# Reshaping a minibinder against a flavin reductase

The target was a flavin reductase family protein from Micromonosporaceae.

Target sequence: MTTHPTDLDNRRLREVLGEFATGVAVVAAESASGPVGMTVNSFTSVSLDPPMVLVCLANAASTTRAVTASGAFGISILGRDQRGICDTFAAKRPDKFAGVPCGATHRGAPLIDDALAHLDCRVHRVLPAGDHVVVIGTVEDATANGHGEPLTFFRGTLS

Starting binder sequence: SNMTSKELAEYLLSRKDLPKKEEKGEHARVFTFEIAGYEITVFIIEFDGKTFYGVIIEDIEEEN

A model of the two together, with the target as the first chain:
Amino acid sequence: MTTHPTDLDNRRLREVLGEFATGVAVVAAESASGPVGMTVNSFTSVSLDPPMVLVCLANAASTTRAVTASGAFGISILGRDQRGICDTFAAKRPDKFAGVPCGATHRGAPLIDDALAHLDCRVHRVLPAGDHVVVIGTVEDATANGHGEPLTFFRGTLS
Amino acid sequence: SNMTSKELAEYLLSRKDLPKKEEKGEHARVFTFEIAGYEITVFIIEFDGKTFYGVIIEDIEEEN
């Protein structure tokens, strides 16, 4: 198969993909060895009644194991001033919660303080999906603080 | 406004010229793209008779 010089223009593709803006959130859970969490750039509404969402999580992540083992998770939708939190929870390192103020869901999953919104979720289903799982959760409580602007991933940057 | 996972998934899958890996499971089809310095994983999820979409985007290109 002969490839044309313009068939895969990585610079143009990166520019097009950068026009898709996403929000940024932290999914967190308690584990036997303490709180765990990871940054995600999307979650999906599944139903409004009953209220349900889904997230896709890597099997290898400690957060994924904690979510499945505990049956509960919190979602914190990050505000524009929380770029440091986003970077911390995107990194692959232990003890991400050191120095990070948190509340908790009713079932003890961490919720990042000062986030724009919090979702208190109970695991409903875990669906295998290759190297990932799709976690479907029932939303038991949802709050929004009503202030601030969202942290977004747009054009390959956070803002 | 935020782009939906469905819109991004449909765009990437409509690009037949893009190399991708597919894994098919009982409840989801999973497509992995390594394009333009991103690793993008697209999930097409069947649940309760409806189709949902998930997307994971990771920046794998590092400037040295």

All structures and binding outcomes here were predicted by computer, not observed in experiments.

## The binder's strands and loops

Phe43→Ile, in the binder's third strand, was predicted to be very harmful. Phenylalanine had rested against target Cys56, Ala129 and His132, whereas the isoleucine candidate could not be placed reliably. A shorter, branched side chain probably could not cover the same surface as a flat ring. The starting design remained the template, the best design so far and the base for further changes.

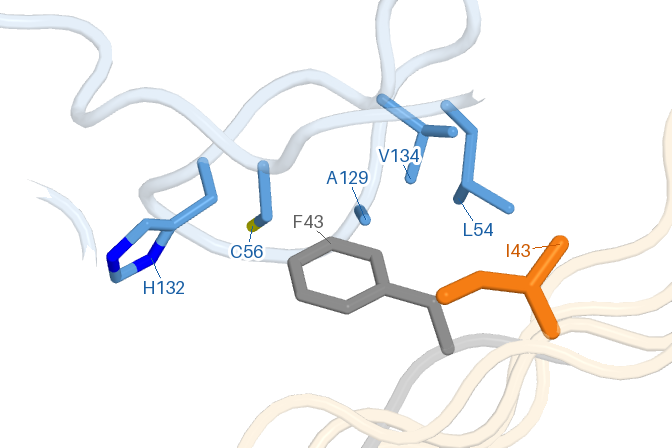
Binder Phe43→Ile near target Cys56, Ala129 and His132, with the old side chain gray, the new one orange and target residues blue. These views use one predicted model apiece and draw its polar contacts as dashes; a bond that most other predictions lack is treated as absent in the text.

Tyr53→Trp, in the fourth strand, was also predicted to be very harmful and was dropped. Tyr53 had hydrogen-bonded to target Thr44 through its backbone, and the candidate had no trustworthy binding mode. Tryptophan has the same backbone groups, so the contact does not explain the result. The larger ring may have disturbed the binder's own fold.

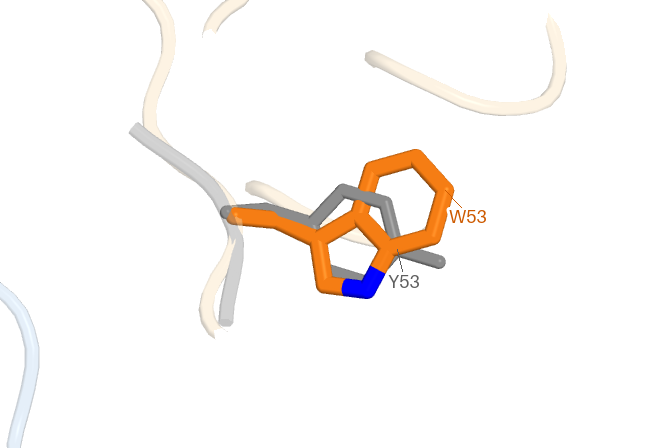
Binder Tyr53→Trp laid onto the template's pose, with no target residue close enough to draw.

The next candidate paired two loop changes, Asn2→His and Leu18→Trp, and the prediction was harmful. Asn2 had only grazed the target around Ala21, while Leu18 had leaned on Leu13 in the target's helix. The new complex was too uncertain to interpret. Tryptophan may have crowded the helix, but the effects could not be separated, and neither change was kept.

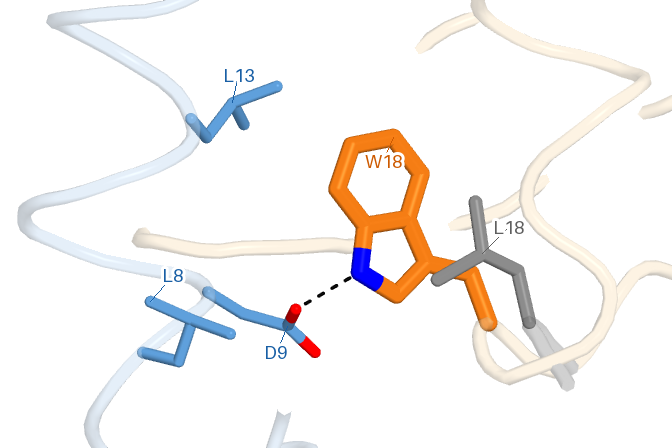
Binder Leu18→Trp beside target Leu8, Asp9 and Leu13.

## Around target Arg14 and Ser42

Asp59→Pro, in the binder's fourth strand, was predicted to be harmless but offered no gain, so the template stayed. Aspartate's salt bridge with target Arg14 disappeared, and proline made no lasting contact. Binder Tyr11 and Tyr38 also lost some packing, while Glu23 reached target Gly130. The salt bridge appeared dispensable, as can happen when water competes for both charges.

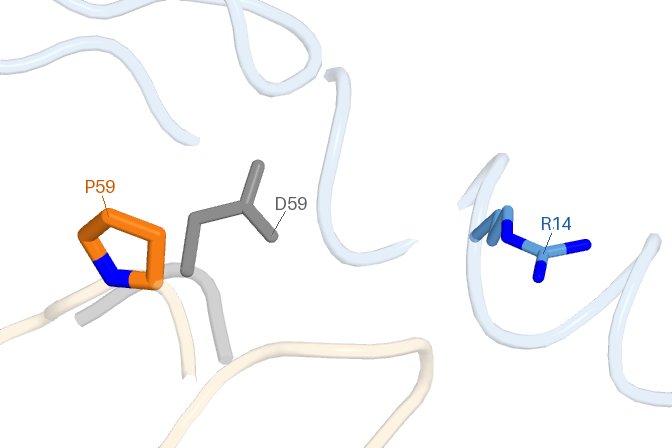
Binder Asp59→Pro beside target Arg14.

For Ala36→Asp, in a binder loop, the prediction was harmful, and the change was discarded. Alanine had nestled against target Asn10, Leu13 and Arg14, with a backbone hydrogen bond to the arginine. Aspartate might have complemented that positive charge, yet no dependable complex emerged. The spot was probably too snug for a larger group that prefers to stay hydrated.

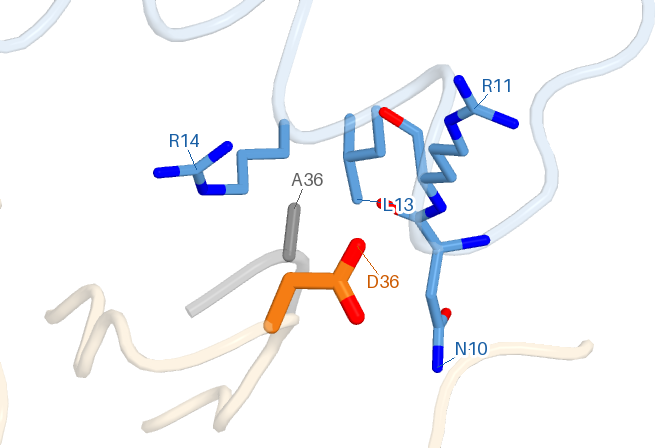
Binder Ala36→Asp among target Asn10, Arg11, Leu13 and Arg14.

Val55→Thr, in the fourth strand, was predicted to be very harmful and was left behind. Valine's backbone had hydrogen-bonded to target Ser42, while the candidate's position on the target was uncertain. Threonine has nearly the same shape but replaces a methyl with a hydroxyl. The backbone contact cannot explain the loss, though the site may have needed a fully nonpolar side chain.

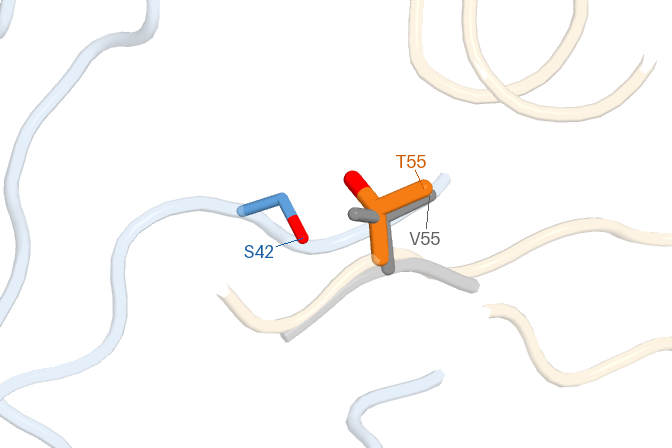
Binder Val55→Thr laid onto the template's pose, near target Ser42.

## The face of the target's sheet

Phe47→Tyr, in the binder's third strand, was predicted to be harmless, with no advantage that would replace the template. The ring still lay against target Val46 and Ile136, and its new hydroxyl bonded to His124. Elsewhere, binder Ser5 gained a hydrogen bond to target Ser42, and binder Tyr38 left target Leu17. The new bonds may merely have repaid the cost of taking polar groups out of water.

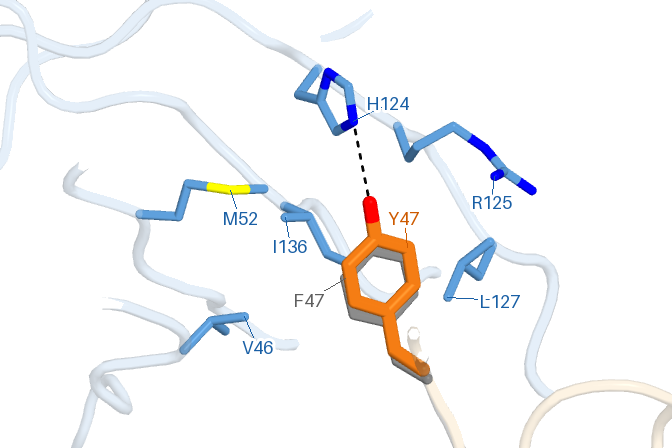
Binder Phe47→Tyr near target Val46, His124 and Ile136.

Gly54→Gln together with Asp59→Pro, both in the fourth strand, was predicted to be helpful, and this candidate became the template. Glycine had scarcely reached target Cys56. Glutamine packed against target Ser42, Leu54 and Cys56 and hydrogen-bonded to Ser42 and Thr44, while proline again gave up the Arg14 salt bridge. Around target Phe20, binder Ser5 and Val55 replaced Met3 and Tyr11 as partners.

Because Pro59 alone had been neutral, glutamine was the likely source of the gain. It seemed to fill vacant space while offering its amide to the target's hydroxyl-bearing residues.

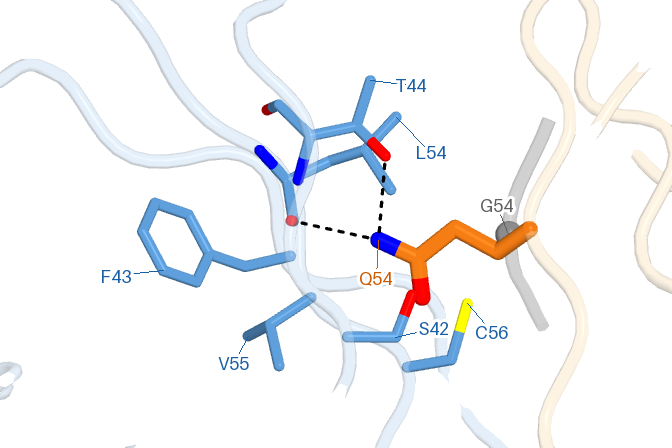
Binder Gly54→Gln among target Ser42, Thr44, Leu54 and Cys56.

Combining Tyr11→Phe in the binder's helix with Phe43→Tyr gave a harmless prediction, essentially a tie, and the template was retained. Position 11 kept target Leu13 but lost Val16. Tyr43 stayed against target Cys56 and His132, exchanged Ala129 for Val134 and hydrogen-bonded to His132, as did binder Glu23. Set beside the isoleucine result, this suggested that position 43 needed an aromatic ring and could accommodate a hydroxyl.

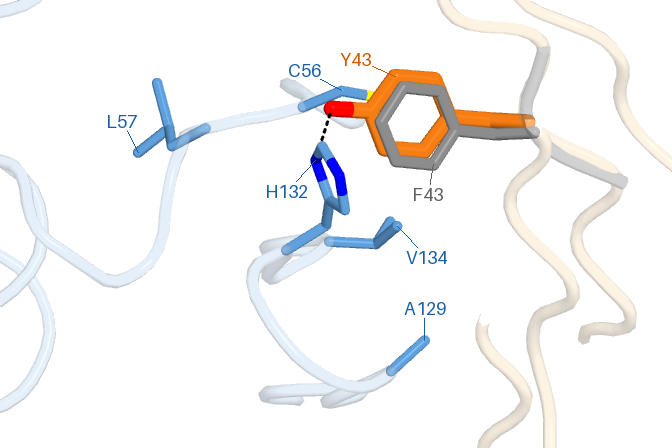
Binder Phe43→Tyr near target Cys56, Ala129, His132 and Val134.

A candidate carrying Phe43→Tyr and Phe47→Met was rejected because the pair was predicted to be very harmful. In the template, Phe43 had sat by target Cys56, Ala129 and His132, and Phe47 had covered target Val46, Met52, Arg125 and Ile136. No credible arrangement emerged for the candidate. Tyr43 had been tolerated alongside Phe11, which made Met47 the likelier cause, although it was not tried alone. A flexible chain may have been a poor substitute for a broad, rigid ring.

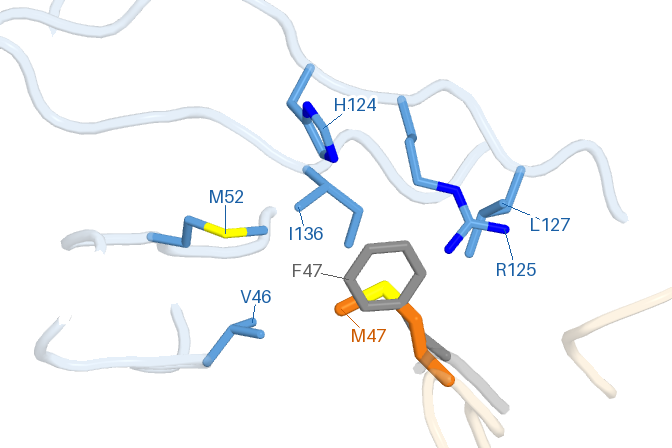
Binder Phe47→Met near target Val46, Met52, Arg125 and Ile136.

## Target Phe20 and the margins of the sheet

Ser5→Ala, in the binder's helix, was predicted to be helpful and entered the template. Both residues packed against target Phe20, so no new contact accounted for the gain. Alanine favors helices more than serine does, and removing the hydroxyl may also have made a better surface for the nonpolar ring.

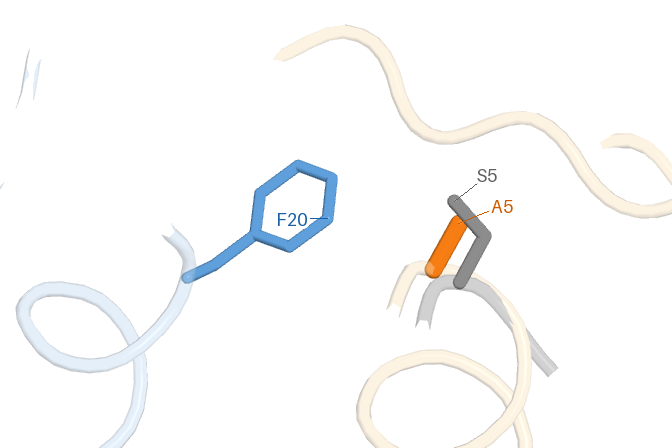
Binder Ser5→Ala beside target Phe20.

In the second strand, Ala28→Leu was predicted to be harmless without improving matters, and it was not adopted. Alanine had only brushed target Pro128 and Ala129, while leucine reached Leu127, Ala129 and Val134. However, binder Val30 and Phe43 lost target Ala129, and binder Gln54 lost target Leu54. Binder Glu23 gained hydrogen bonds but approached the like charge of target Asp131. The extra bulk seemed to redistribute packing more than add to it.

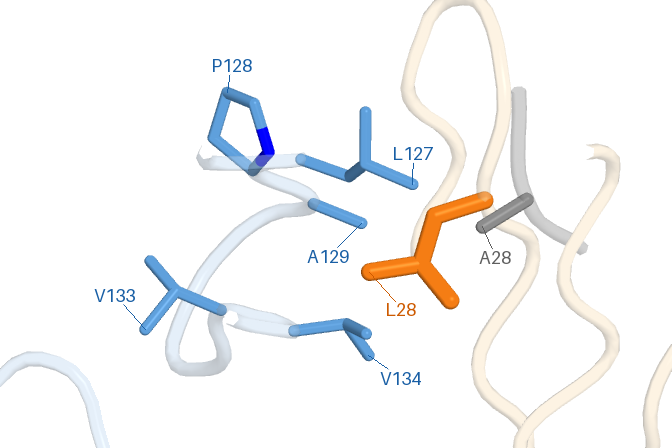
Binder Ala28→Leu near target Leu127, Ala129 and Val134.

The prediction for Phe52→Tyr, in the fourth strand, was very harmful, so phenylalanine stayed. Its ring had pressed against target Val46 and Leu54, and with tyrosine the binding mode became unreliable. Hydroxyls at binder positions 43 and 47 had found histidines to bond with. Here the hydroxyl may have been forced into nonpolar surroundings without room or a partner.

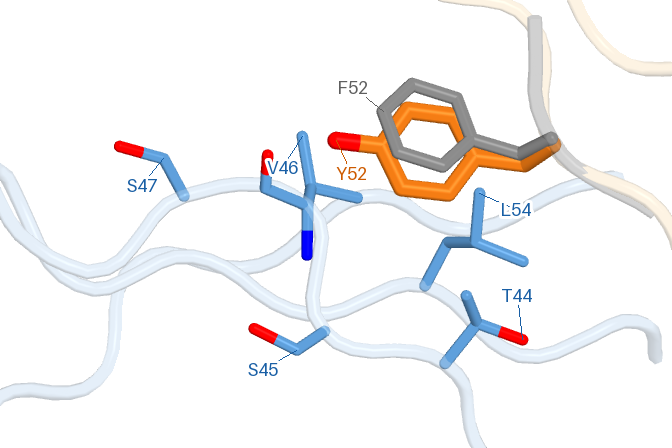
Binder Phe52→Tyr laid onto the template's pose, near target Val46 and Leu54.

Gly25→Glu in the first strand and Thr51→Ile in the fourth were jointly predicted to be helpful, and both were carried forward. Glycine had made no persistent contact, but glutamate lay along target Pro128 and Ala129 and hydrogen-bonded to the Gly130 backbone. Position 51 had no stable target contact before or after. Binder Tyr38 also gained packing with target Arg14, and binder Phe47 with target His124.

Glutamate's reach offered a plausible explanation, but isoleucine suits strands and could have steadied the fold. Neither change was tested alone.

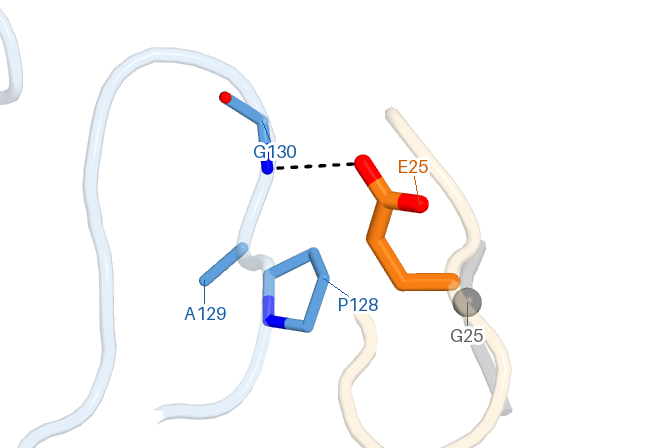
Binder Gly25→Glu beside target Pro128, Ala129 and Gly130.

## Nonpolar contacts on the target's helix and strands

Ser1→Ala at the binder's tip, with Ile35→Met in its second strand, was predicted to be harmful, leaving the template unchanged. Position 1 still skimmed target Glu19, and position 35 still met target Leu13. However, binder Arg15 lost its salt bridge to target Asp9, and binder Tyr38 slipped off target Arg14. Replacing a branched residue with flexible methionine may have loosened this region, though a contribution from Ala1 could not be excluded.

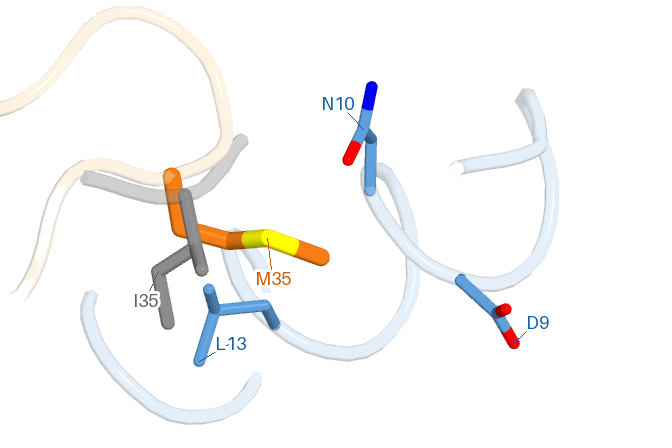
Binder Ile35→Met near target Asp9, Asn10 and Leu13.

Ile45→Met, in the third strand, was predicted to be very harmful and was set aside. Methionine kept isoleucine's contacts with target Leu54 and Val134 and even added Cys56. Meanwhile, binder Ala36 lost target Asn10, and binder Tyr38 lost target Arg14. The longer chain may have shifted the binder or supported its strand less well. Touching more of the target locally did not ensure a better overall fit.

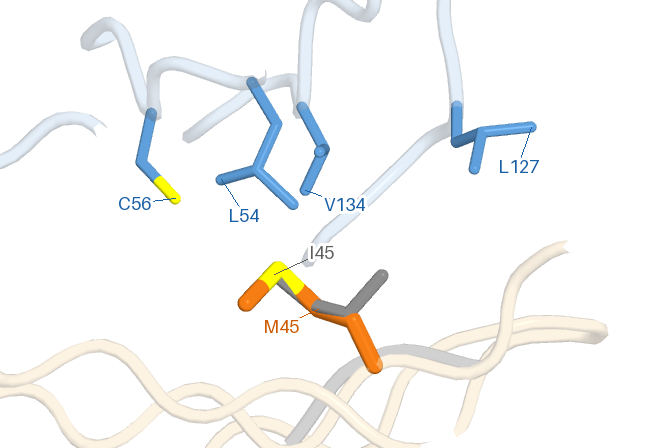
Binder Ile45→Met near target Leu54, Cys56 and Val134.

Met3→Val in the binder's opening loop and Ala5→Arg in its helix were predicted to be harmful together, and neither was kept. Position 3 moved from target Val16 to Glu19, while arginine still packed on target Phe20. Binder Ile57 gained contact with Phe20, but binder Gln54 lost its hydrogen bond to target Ser42. Arginine's bulk or valine's shorter reach could have unsettled the area.

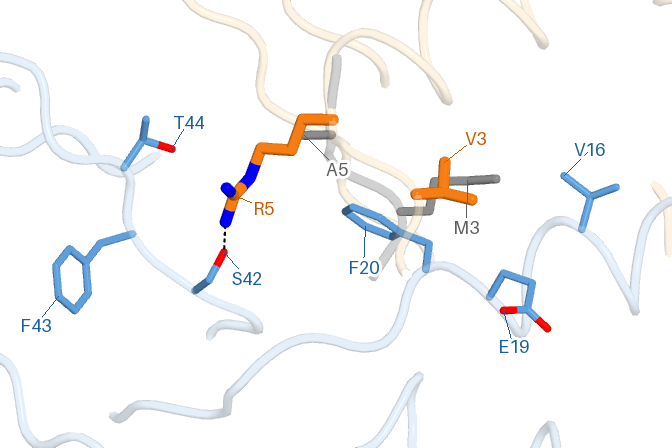
Binder Met3→Val and Ala5→Arg near target Val16, Glu19, Phe20 and Ser42.

## The whole interface

The best design carried Ser5→Ala, Gly25→Glu, Thr51→Ile, Gly54→Gln and Asp59→Pro. It was predicted to bind far better than the starting design, with a confidently modelled interface.

Final binder sequence: SNMTAKELAEYLLSRKDLPKKEEKEEHARVFTFEIAGYEITVFIIEFDGKIFYQVIIEPIEEEN

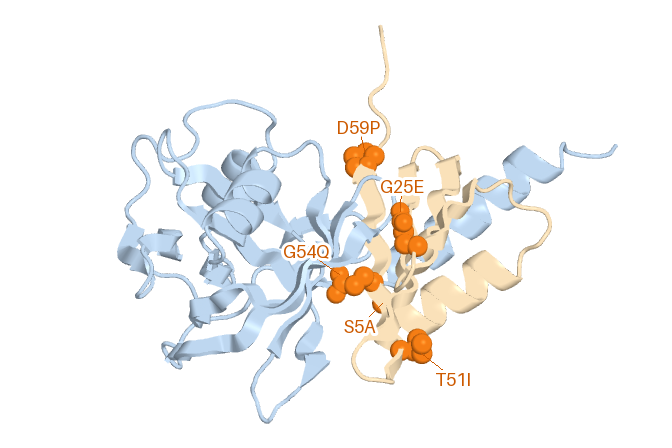
The final complex, with the target pale blue, the binder pale orange and side chains that differ from the start shown as orange spheres.

Against the target's sheet, from Val46 and Leu54 across to His132 and Ile136, the predictions favored a closely fitted nonpolar surface. That meant aromatic rings at binder positions 43 and 47, isoleucine at 45 and phenylalanine at 52. Beside this patch, they favored binder Gln54 reaching target Ser42, and Glu25, introduced with Ile51, meeting the target backbone at Gly130.

Along the target's helix and Phe20, the predictions favored small alanines at binder positions 5 and 36 and nonpolar valine at 55. Binder Leu8, Tyr11, Leu18, Ile35, Tyr38 and Ile40 supplied further packing, while the salt bridge from position 59 appeared optional.

The predictions argued against losing the ring at 43, methionine at 45 and probably 47, a hydroxyl at 52 or 55, aspartate at 36 and tryptophan at 53. Overall, they favored filling vacant space with compatible side chains while preserving the existing packing.